# Designing a nanobody against the transcriptional regulator YqjI

The target is the bacterial transcriptional regulator YqjI.

Target sequence: MNSQLFAGTLEMLILELVSEGPTYGYEITQQVTNRSSNEFELKEGSLYPALHKMQRKKLLKSFWREVDGRRRKYYELTIQGQKALNEKRQEWKQFSSAIDRILGAQSGLA

Starting nanobody, numbered sequentially along the chain: EVQLVESGGGLVQPGGSLRLSCAASGFTFQYKFMSWVRQAPGKGLEWIGTIDYDGDRDYNPSLKSLVTISRDNSKNTLYLQMNSLRAEDTATYYCAAHRGDFPVIGSFGMAYWGQGTTVTVSS

The predicted pose of the binder on its target:
Amino acid sequence: MNSQLFAGTLEMLILELVSEGPTYGYEITQQVTNRSSNEFELKEGSLYPALHKMQRKKLLKSFWREVDGRRRKYYELTIQGQKALNEKRQEWKQFSSAIDRILGAQSGLA
Amino acid sequence: EVQLVESGGGLVQPGGSLRLSCAASGFTFQYKFMSWVRQAPGKGLEWIGTIDYDGDRDYNPSLKSLVTISRDNSKNTLYLQMNSLRAEDTATYYCAAHRGDFPVIGSFGMAYWGQGTTVTVSS
């Protein structure tokens, strides 16, 4: 998998997963793997720097919670985070459509 | 190799204060969840508190008023400040680096551990 392409979408993927409700780091890694059918692997060495950066940008906030005897750091989306997600979804649509048009035009020449 | 080396333990009188240090190497310290844990002689492990990569702290409620956890990412060092020490605070104190966000003790605990430093509170 191309690491630059994955890195460029990581913030959008995290925003999407957190937008579904408060979640924690390990769950984020599992959801990225599961929803991508194992195409993406998100490791703690990439995850926590990204979460730290997103918190500094005020896209996420966090709190400690105990669920079923397990104390974990949970993350939730801020209003700024939801706005960023909406913008990133729109940017992705435009980008992916442009790429598809170029690839489809080249495919049509065969 | 992950290494955690605690220091600062020793003999202290009741009511005294002590600051423990944990020197870390072999990993990117600034992004790790870090914890202090203690074990009194003949007892099980007791979680003291956890500090995250942003400096946000979560403490054992029974110890919260007696301890302060801090970190200095420029020195790769974790600290435990203890005040108003009592004989029951006599224990070996361990520094632990979490694997991801897993707890450090219990049935789901996953961590790298230091060797501990002994604190004895005695009159």
């Amino acid at each position: 998998m191309n690491s630059q392409l994955f890195a460029g979408t990581l913030e959008m993927l995290i925003l999407e997963l957190v937008s579904e409700g408060p979640t924690y780091g390990y769950e984020i890694t599992q959801q990225v793997t599961n929803r991508s059918s194992n195409e993406f692997e998100l490791k703690e060495g990439s995850l926590y720097p990204a979460l730290h950066k997103m918190q500094r940008k005020k896209l996420l906030k966090s709190f400690w919670r105990e669920v079923d005897g397990r104390r974990r750091k949970y993350y939730e989306l801020t209003i700024q985070g939801q706005k960023a997600l909406n913008e990133k979804r729109q940017e992705w649509k435009q980008f992916s459509s442009a790429i598809d048009r170029i690839l489809g035009a080249q495919s049509g020449l065969a | 190799e992950v290494q955690l080396v605690e220091s600062g333990g020793g003999l202290v009188q009741p009511g005294g204060s002590l600051r423990l240090s944990c020197a870390a190497s072999g990993f990117t310290f600034q992004y790790k969840f870090m914890s202090w844990v203690r074990q009194a002689p003949g007892k099980g492990l007791e979680w003291i508190g956890t500090i995250d990569y942003d400096g946000d702290r979560d403490y054992n409620p029974s110890l919260k008023s007696l301890v302060t956890i801090s970190r200095d990412n420029s020195k790769n060092t974790l600290y435990l400040q203890m005040n108003s020490l009592r004989a029951e605070d006599t224990a070996t104190y361990y520094c632990a680096a979490h694997r991801g966000d897993f707890p450090v003790i219990g049935s789901f605990g996953m961590a790298y551990w230091g060797q501990g430093t002994t604190v004895t509170v005695s009159s």

Every structure and outcome described here is a computed prediction rather than an experimental measurement.

1. Benchmarked against the starting design, the R99F variant ranks lower for predicted binding. R99, in CDR3, only grazes the target's E44, and with phenylalanine there the nanobody cannot be placed reliably on the target. Losing a positive charge near the glutamate may matter, but so marginal a contact explains little. The starting design remains the current lead.

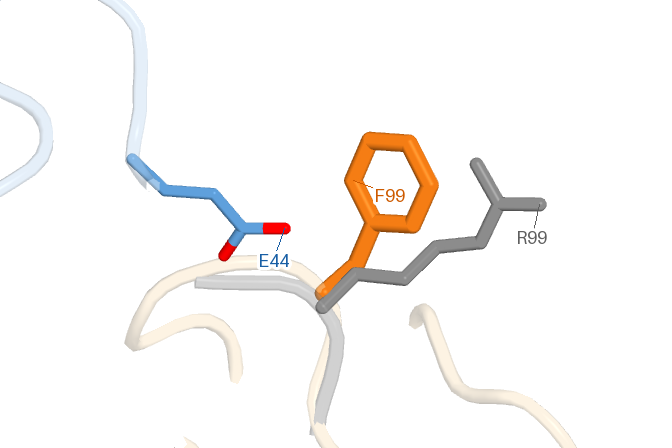
R99F beside the target's E44, with the old side chain in gray, the new one in orange and the target in blue. Dashes in these pictures mark polar contacts in a single prediction; a bond that most other predictions lack is treated as absent in the text.

2. The P103V variant is predicted to leave the nanobody far less able to bind. P103, in CDR3, has no stable contact with the target, yet the valine design has no convincing binding mode. Proline restricts the backbone, so its contribution may be to hold the loop in shape. The proline stays.

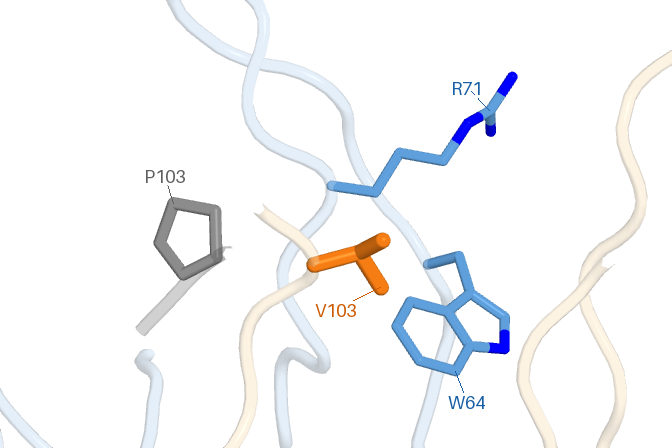
P103V, shown with the target's W64 and R71.

3. The G100F substitution hurts predicted binding badly. In the current lead, G100 of CDR3 hydrogen-bonds through its backbone to the target's E44, while the variant gives no dependable complex. One reading is that the loop, with its present neighbouring side chains, cannot accommodate an added ring. The substitution is not carried forward.

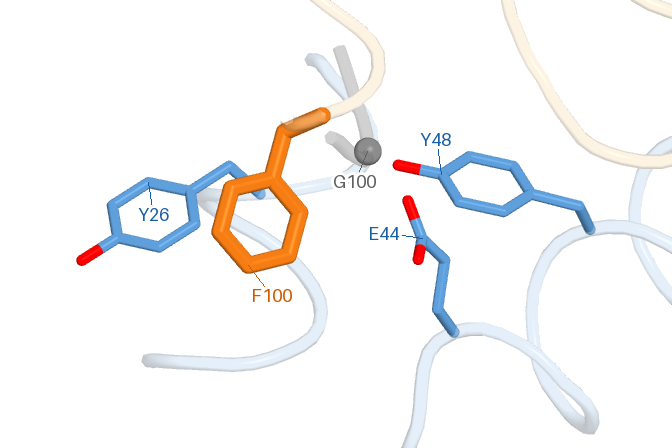
G100F, with Y26, E44 and Y48 of the target.

4. Set against the current lead, the F102T variant ranks higher for predicted binding. F102, in CDR3, rests against the target's Y26, whereas threonine gives up that contact and only brushes the target's R72. The contacts alone do not explain the gain, though a smaller, more polar side chain may let the loop settle more comfortably. F102T becomes the current lead.

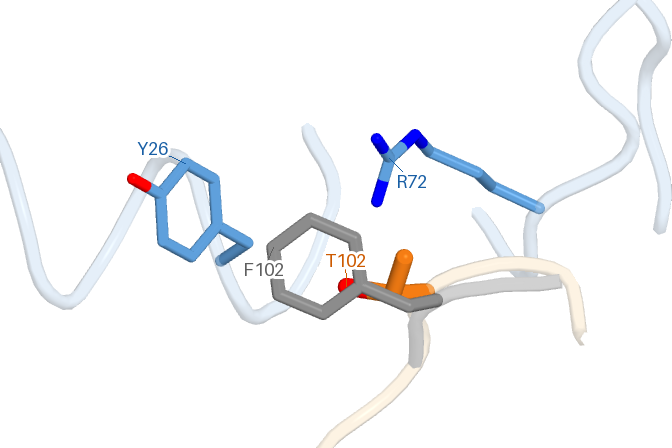
F102T alongside the target's Y26 and R72.

5. The D52E variant is expected to leave the nanobody much less able to bind. D52, in CDR2, lies against the target's W64 and forms a salt bridge with its K73, both on strands. Glutamate keeps the charge, but the modelled complex becomes uncertain. The extra methylene probably carries the carboxylate out of position, and D52 is retained.

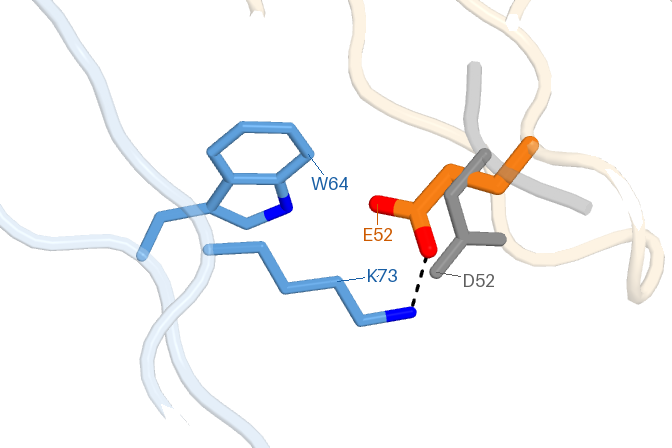
D52E, with the target's W64 and K73.

6. The D58E substitution does serious harm to predicted binding. D58, also in CDR2, sits on the target's W64 and pairs with its R71. The glutamate design cannot be positioned with confidence, so there are no new contacts to interpret. Since the charge is unchanged, the reach of the side chain seems to matter here too. D58 stays.

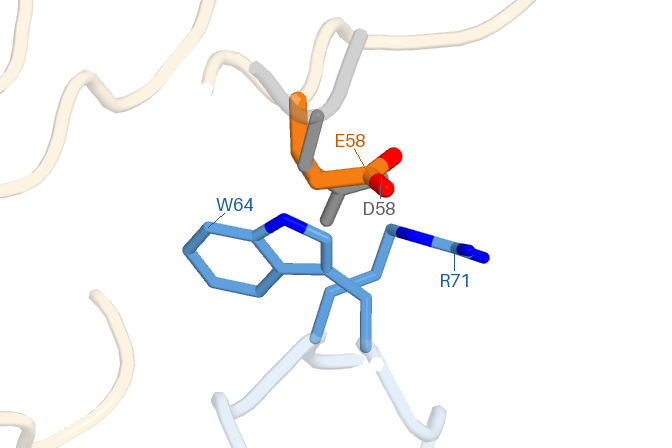
D58E near W64 and R71 of the target.

7. Compared with the current lead, which now carries F102T, the G100F variant ranks higher for predicted binding. The backbone hydrogen bond to the target's E44 survives, and the new ring nestles among the target's Y26, T29, K43, E44, L47 and Y48. Aromatic rings, a leucine and the aliphatic parts of polar side chains make good company for a phenylalanine. The nanobody's K32 also gains packing against E44, and its R99 now leans on and hydrogen-bonds to Y26. Only F102T separates this design from design 3, so the effect of F100 depends on position 102, perhaps because rings at both positions compete for the space around Y26. The current lead becomes G100F+F102T.

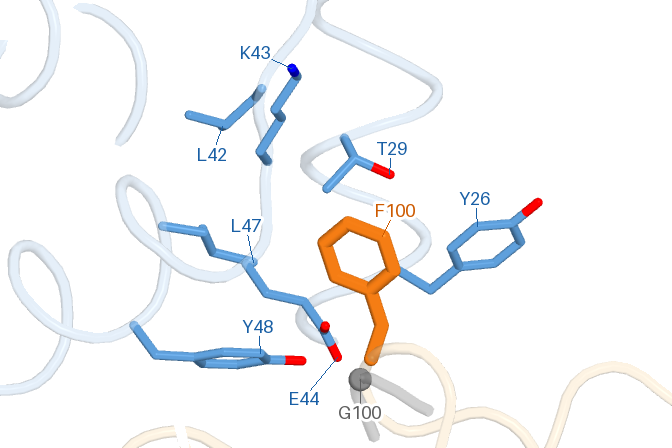
G100F among the target's Y26, T29, L42, K43, E44, L47 and Y48.

8. The Q30R variant is predicted to leave the nanobody better able to bind. Q30, in CDR1, makes no lasting contact, and arginine only just reaches the target's H52. Next door, the nanobody's Y31 recovers the packing against H52 that it has in the starting design. The benefit may therefore be indirect, arising from the way CDR1 sits. Q30R joins the current lead.

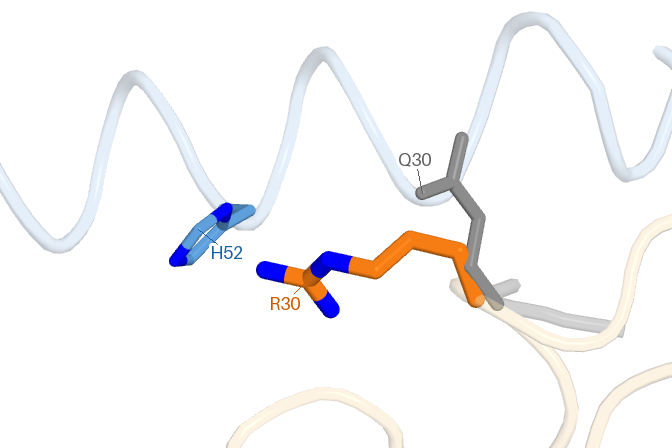
Q30R, shown with the target's H52.

9. The I105L substitution is roughly neutral for predicted binding. Neither isoleucine nor leucine at this CDR3 position engages the target consistently, as might suit a residue outside the contact surface. The nanobody's F108 picks up packing against the target's R70, but with no evident benefit, and the current lead keeps I105.

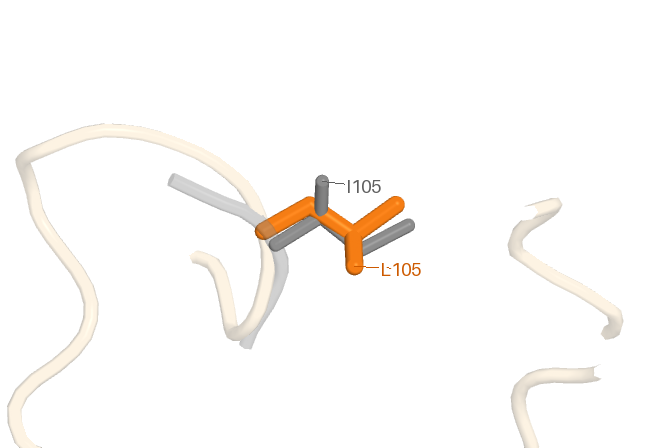
I105L, with no target residue near enough to be drawn.

10. Benchmarked against the current lead, the R99F variant ranks higher for predicted binding. In this lead R99 once more only skims the target's E44, whereas phenylalanine lies against the target's Y26, a natural partner for an aromatic ring. The same substitution loses in design 1, before Q30R+G100F+F102T are present. The nearby CDR3 substitutions plausibly position the ring, although no design isolates which difference is responsible. R99F is carried forward.

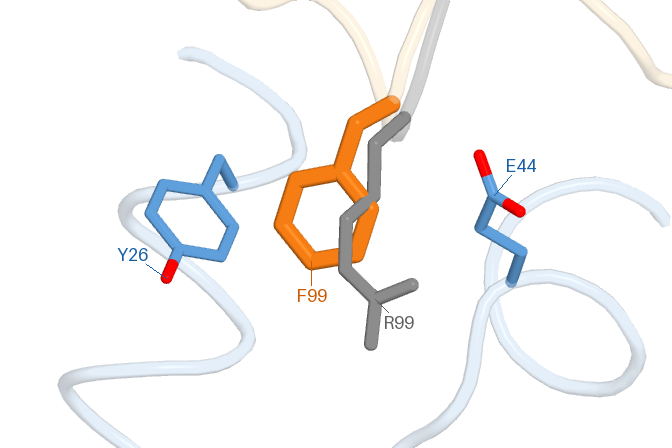
R99F, with Y26 and E44 of the target.

11. The F99I variant is expected to leave the nanobody less able to bind. Isoleucine loses the contact with the target's Y26 and makes only a glancing approach to its E44. Hydrophobicity alone is apparently not enough, since a short, branched side chain lacks the reach and flat face of the ring. F99 is kept.

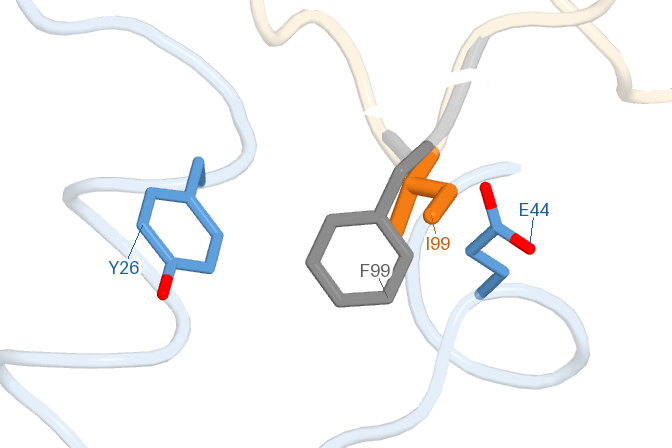
F99I beside the target's Y26 and E44.

12. The D58Y substitution sharply weakens predicted binding. In the current lead, D58 contacts the target's W64 and R71 and forms a salt bridge with the arginine. Tyrosine removes the charge and adds bulk, and no trustworthy arrangement of the complex emerges. Together with D58E, this suggests that the site needs a side chain as compact as aspartate, and probably its charge as well. D58 remains.

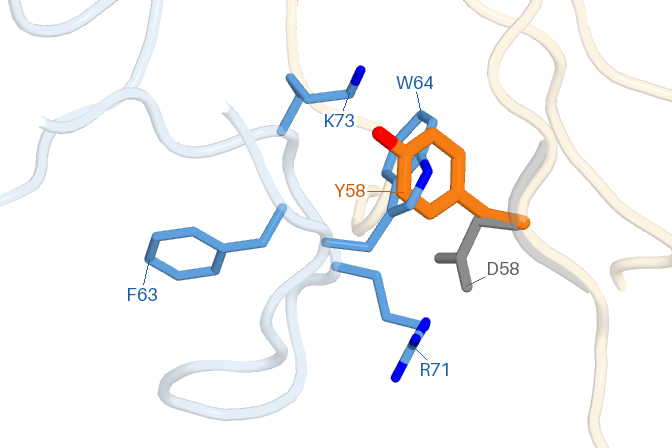
D58Y laid onto the earlier design's pose, with the target's F63, W64, R71 and K73.

13. Set against the current lead, the T102V variant ranks about equally for predicted binding. In this background T102 rests against the target's Y26, and valine does the same. The two side chains have nearly the same shape, so small size seems to count for more than the hydroxyl. The current lead keeps threonine.

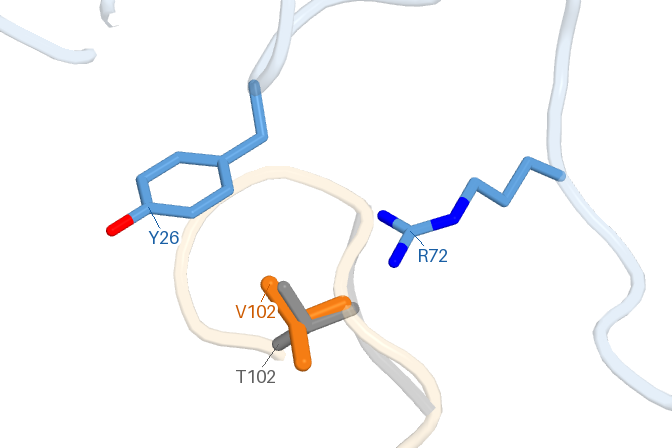
T102V, shown with the target's Y26 and R72.

14. The Y53A variant is predicted to leave the nanobody less able to bind. Y53, in CDR2, sets its ring against the target's Y48 and H52 and hydrogen-bonds to its Q55 and Y75, while alanine holds none of these contacts. The nanobody's Y31 also leaves Y48 and H52 and touches the target's G45, and new packing between the nanobody's D54 and H52 does not make up the loss. The tyrosine appears both to grip the target and to support CDR1, and it is retained.

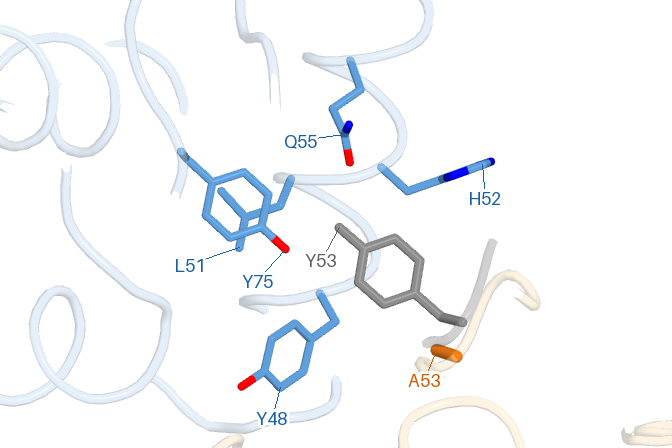
Y53A among Y48, L51, H52, Q55 and Y75 of the target.

15. The F99P substitution hurts predicted binding severely. Like isoleucine, proline gives up the target's Y26 and scarcely reaches its E44. The effects also spread: the nanobody's Y31 loses the target's H52, and its T50 loses the target's W64, although its D52 gains packing against the target's K73. A backbone constraint near the base of CDR3 may shift the whole binding face, which would explain the larger penalty. F99 stays.

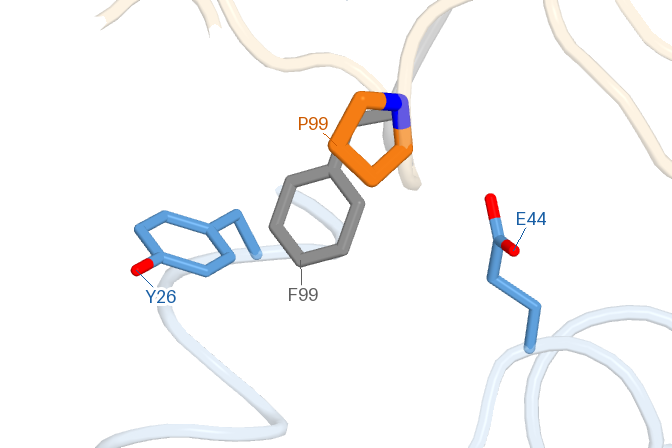
F99P near the target's Y26 and E44.

16. Compared with the current lead, the Y31L variant ranks lower for predicted binding. Y31, in CDR1, lies across Y48, P49 and H52 on a target helix, whereas leucine holds only P49. The nanobody's D54 gains contact with H52, evidently without compensating. The broad aromatic ring probably covers this helical surface better than leucine can, and Y31 is kept.

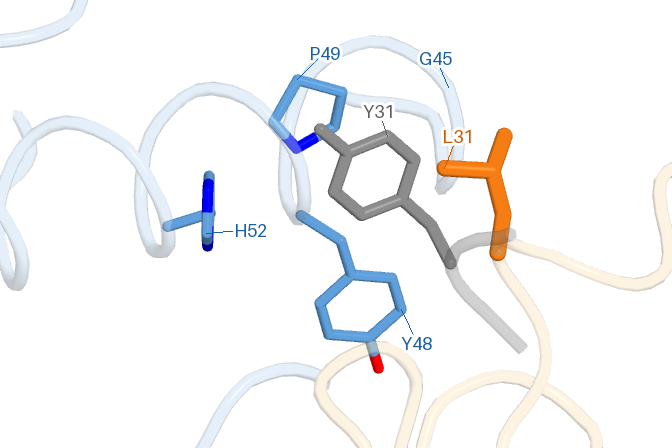
Y31L, with the target's G45, Y48, P49 and H52.

17. The R57T variant is expected to leave the nanobody about as able to bind as before. This CDR2 residue hydrogen-bonds to the target's W64 through its backbone, and threonine preserves the bond. A main-chain contact would account for the tolerance of so different a side chain. The current lead retains R57.

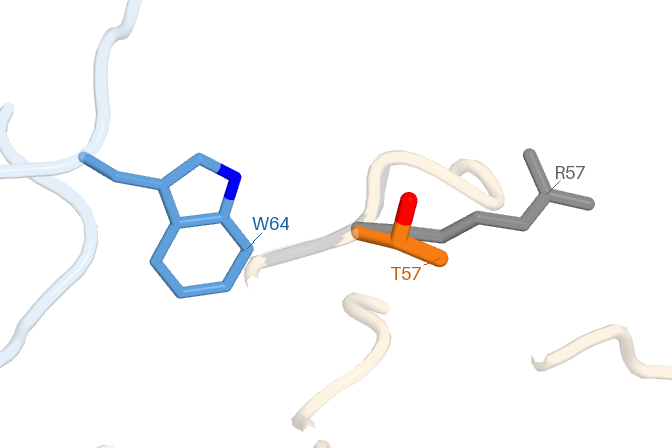
R57T beside W64 of the target.

18. The D101F substitution greatly harms predicted binding. D101, in CDR3, hydrogen-bonds to the backbone of the target's G25 and Y26 and forms a salt bridge with its R72. It also rests on the target's Y24 and bonds through its own backbone to the target's Y48. A phenyl ring can replace none of the carboxylate's polar interactions, which probably explains why the variant has no well-defined binding mode. D101 stays.

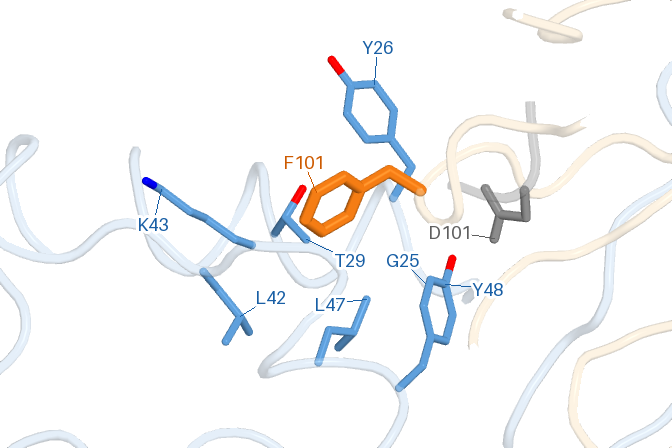
D101F laid onto the earlier design's pose, with the target's G25, Y26, T29, L42, K43, L47 and Y48.

The best design overall is design 10, Q30R+R99F+G100F+F102T. It ranks far above the starting nanobody for predicted binding, and its interface is modelled with confidence.

Final sequence: EVQLVESGGGLVQPGGSLRLSCAASGFTFRYKFMSWVRQAPGKGLEWIGTIDYDGDRDYNPSLKSLVTISRDNSKNTLYLQMNSLRAEDTATYYCAAHFFDTPVIGSFGMAYWGQGTTVTVSS

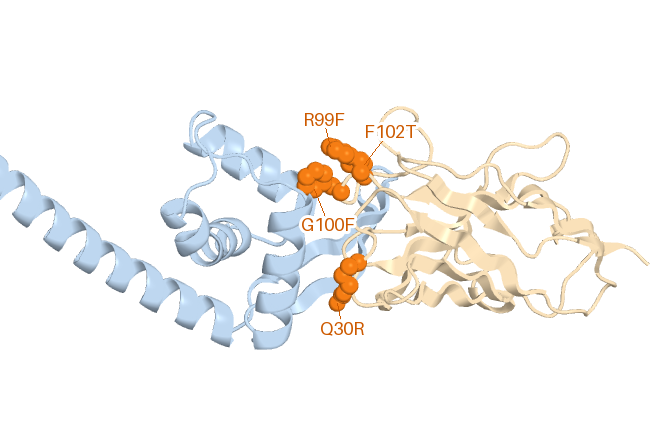
The whole final complex, with the target in pale blue, the nanobody in pale orange and the side chains that differ from the start as orange spheres.

Against the helices of YqjI, the predictions favor aromatic side chains. The nanobody's Y31 and Y53 cover the surface around the target's Y48 and H52, its F100 fits between the target's Y26, L47 and Y48, and its F99 adds a ring against Y26. Both phenylalanines help only in designs that already have a small residue at nanobody position 102, where threonine and valine do about equally well in the final background. Arginine is favored over glutamine at position 30, possibly for indirect reasons.

Against the target's basic residues, the predictions favor aspartate. The nanobody's D52 and D56 pair with the target's K73, its D58 with R71, and its D101 with R72 and the backbone of G25 and Y26. The nanobody's K32 supplies the opposite charge for the target's E44, and its F33, W47 and T50 add packing around the target's W64 and R71, though these residues and D56 are untested by substitution.

The substitutions to avoid, on these predictions, are those that lengthen D52 or D58, put a ring in place of D58 or D101, remove the rings at 31, 53 or 99, or combine phenylalanines at 100 and 102. The CDR3 backbone also appears sensitive, so proline is best kept at 103 and kept out of 99. Positions 57 and 105 tolerate the substitutions tried but gain nothing from them.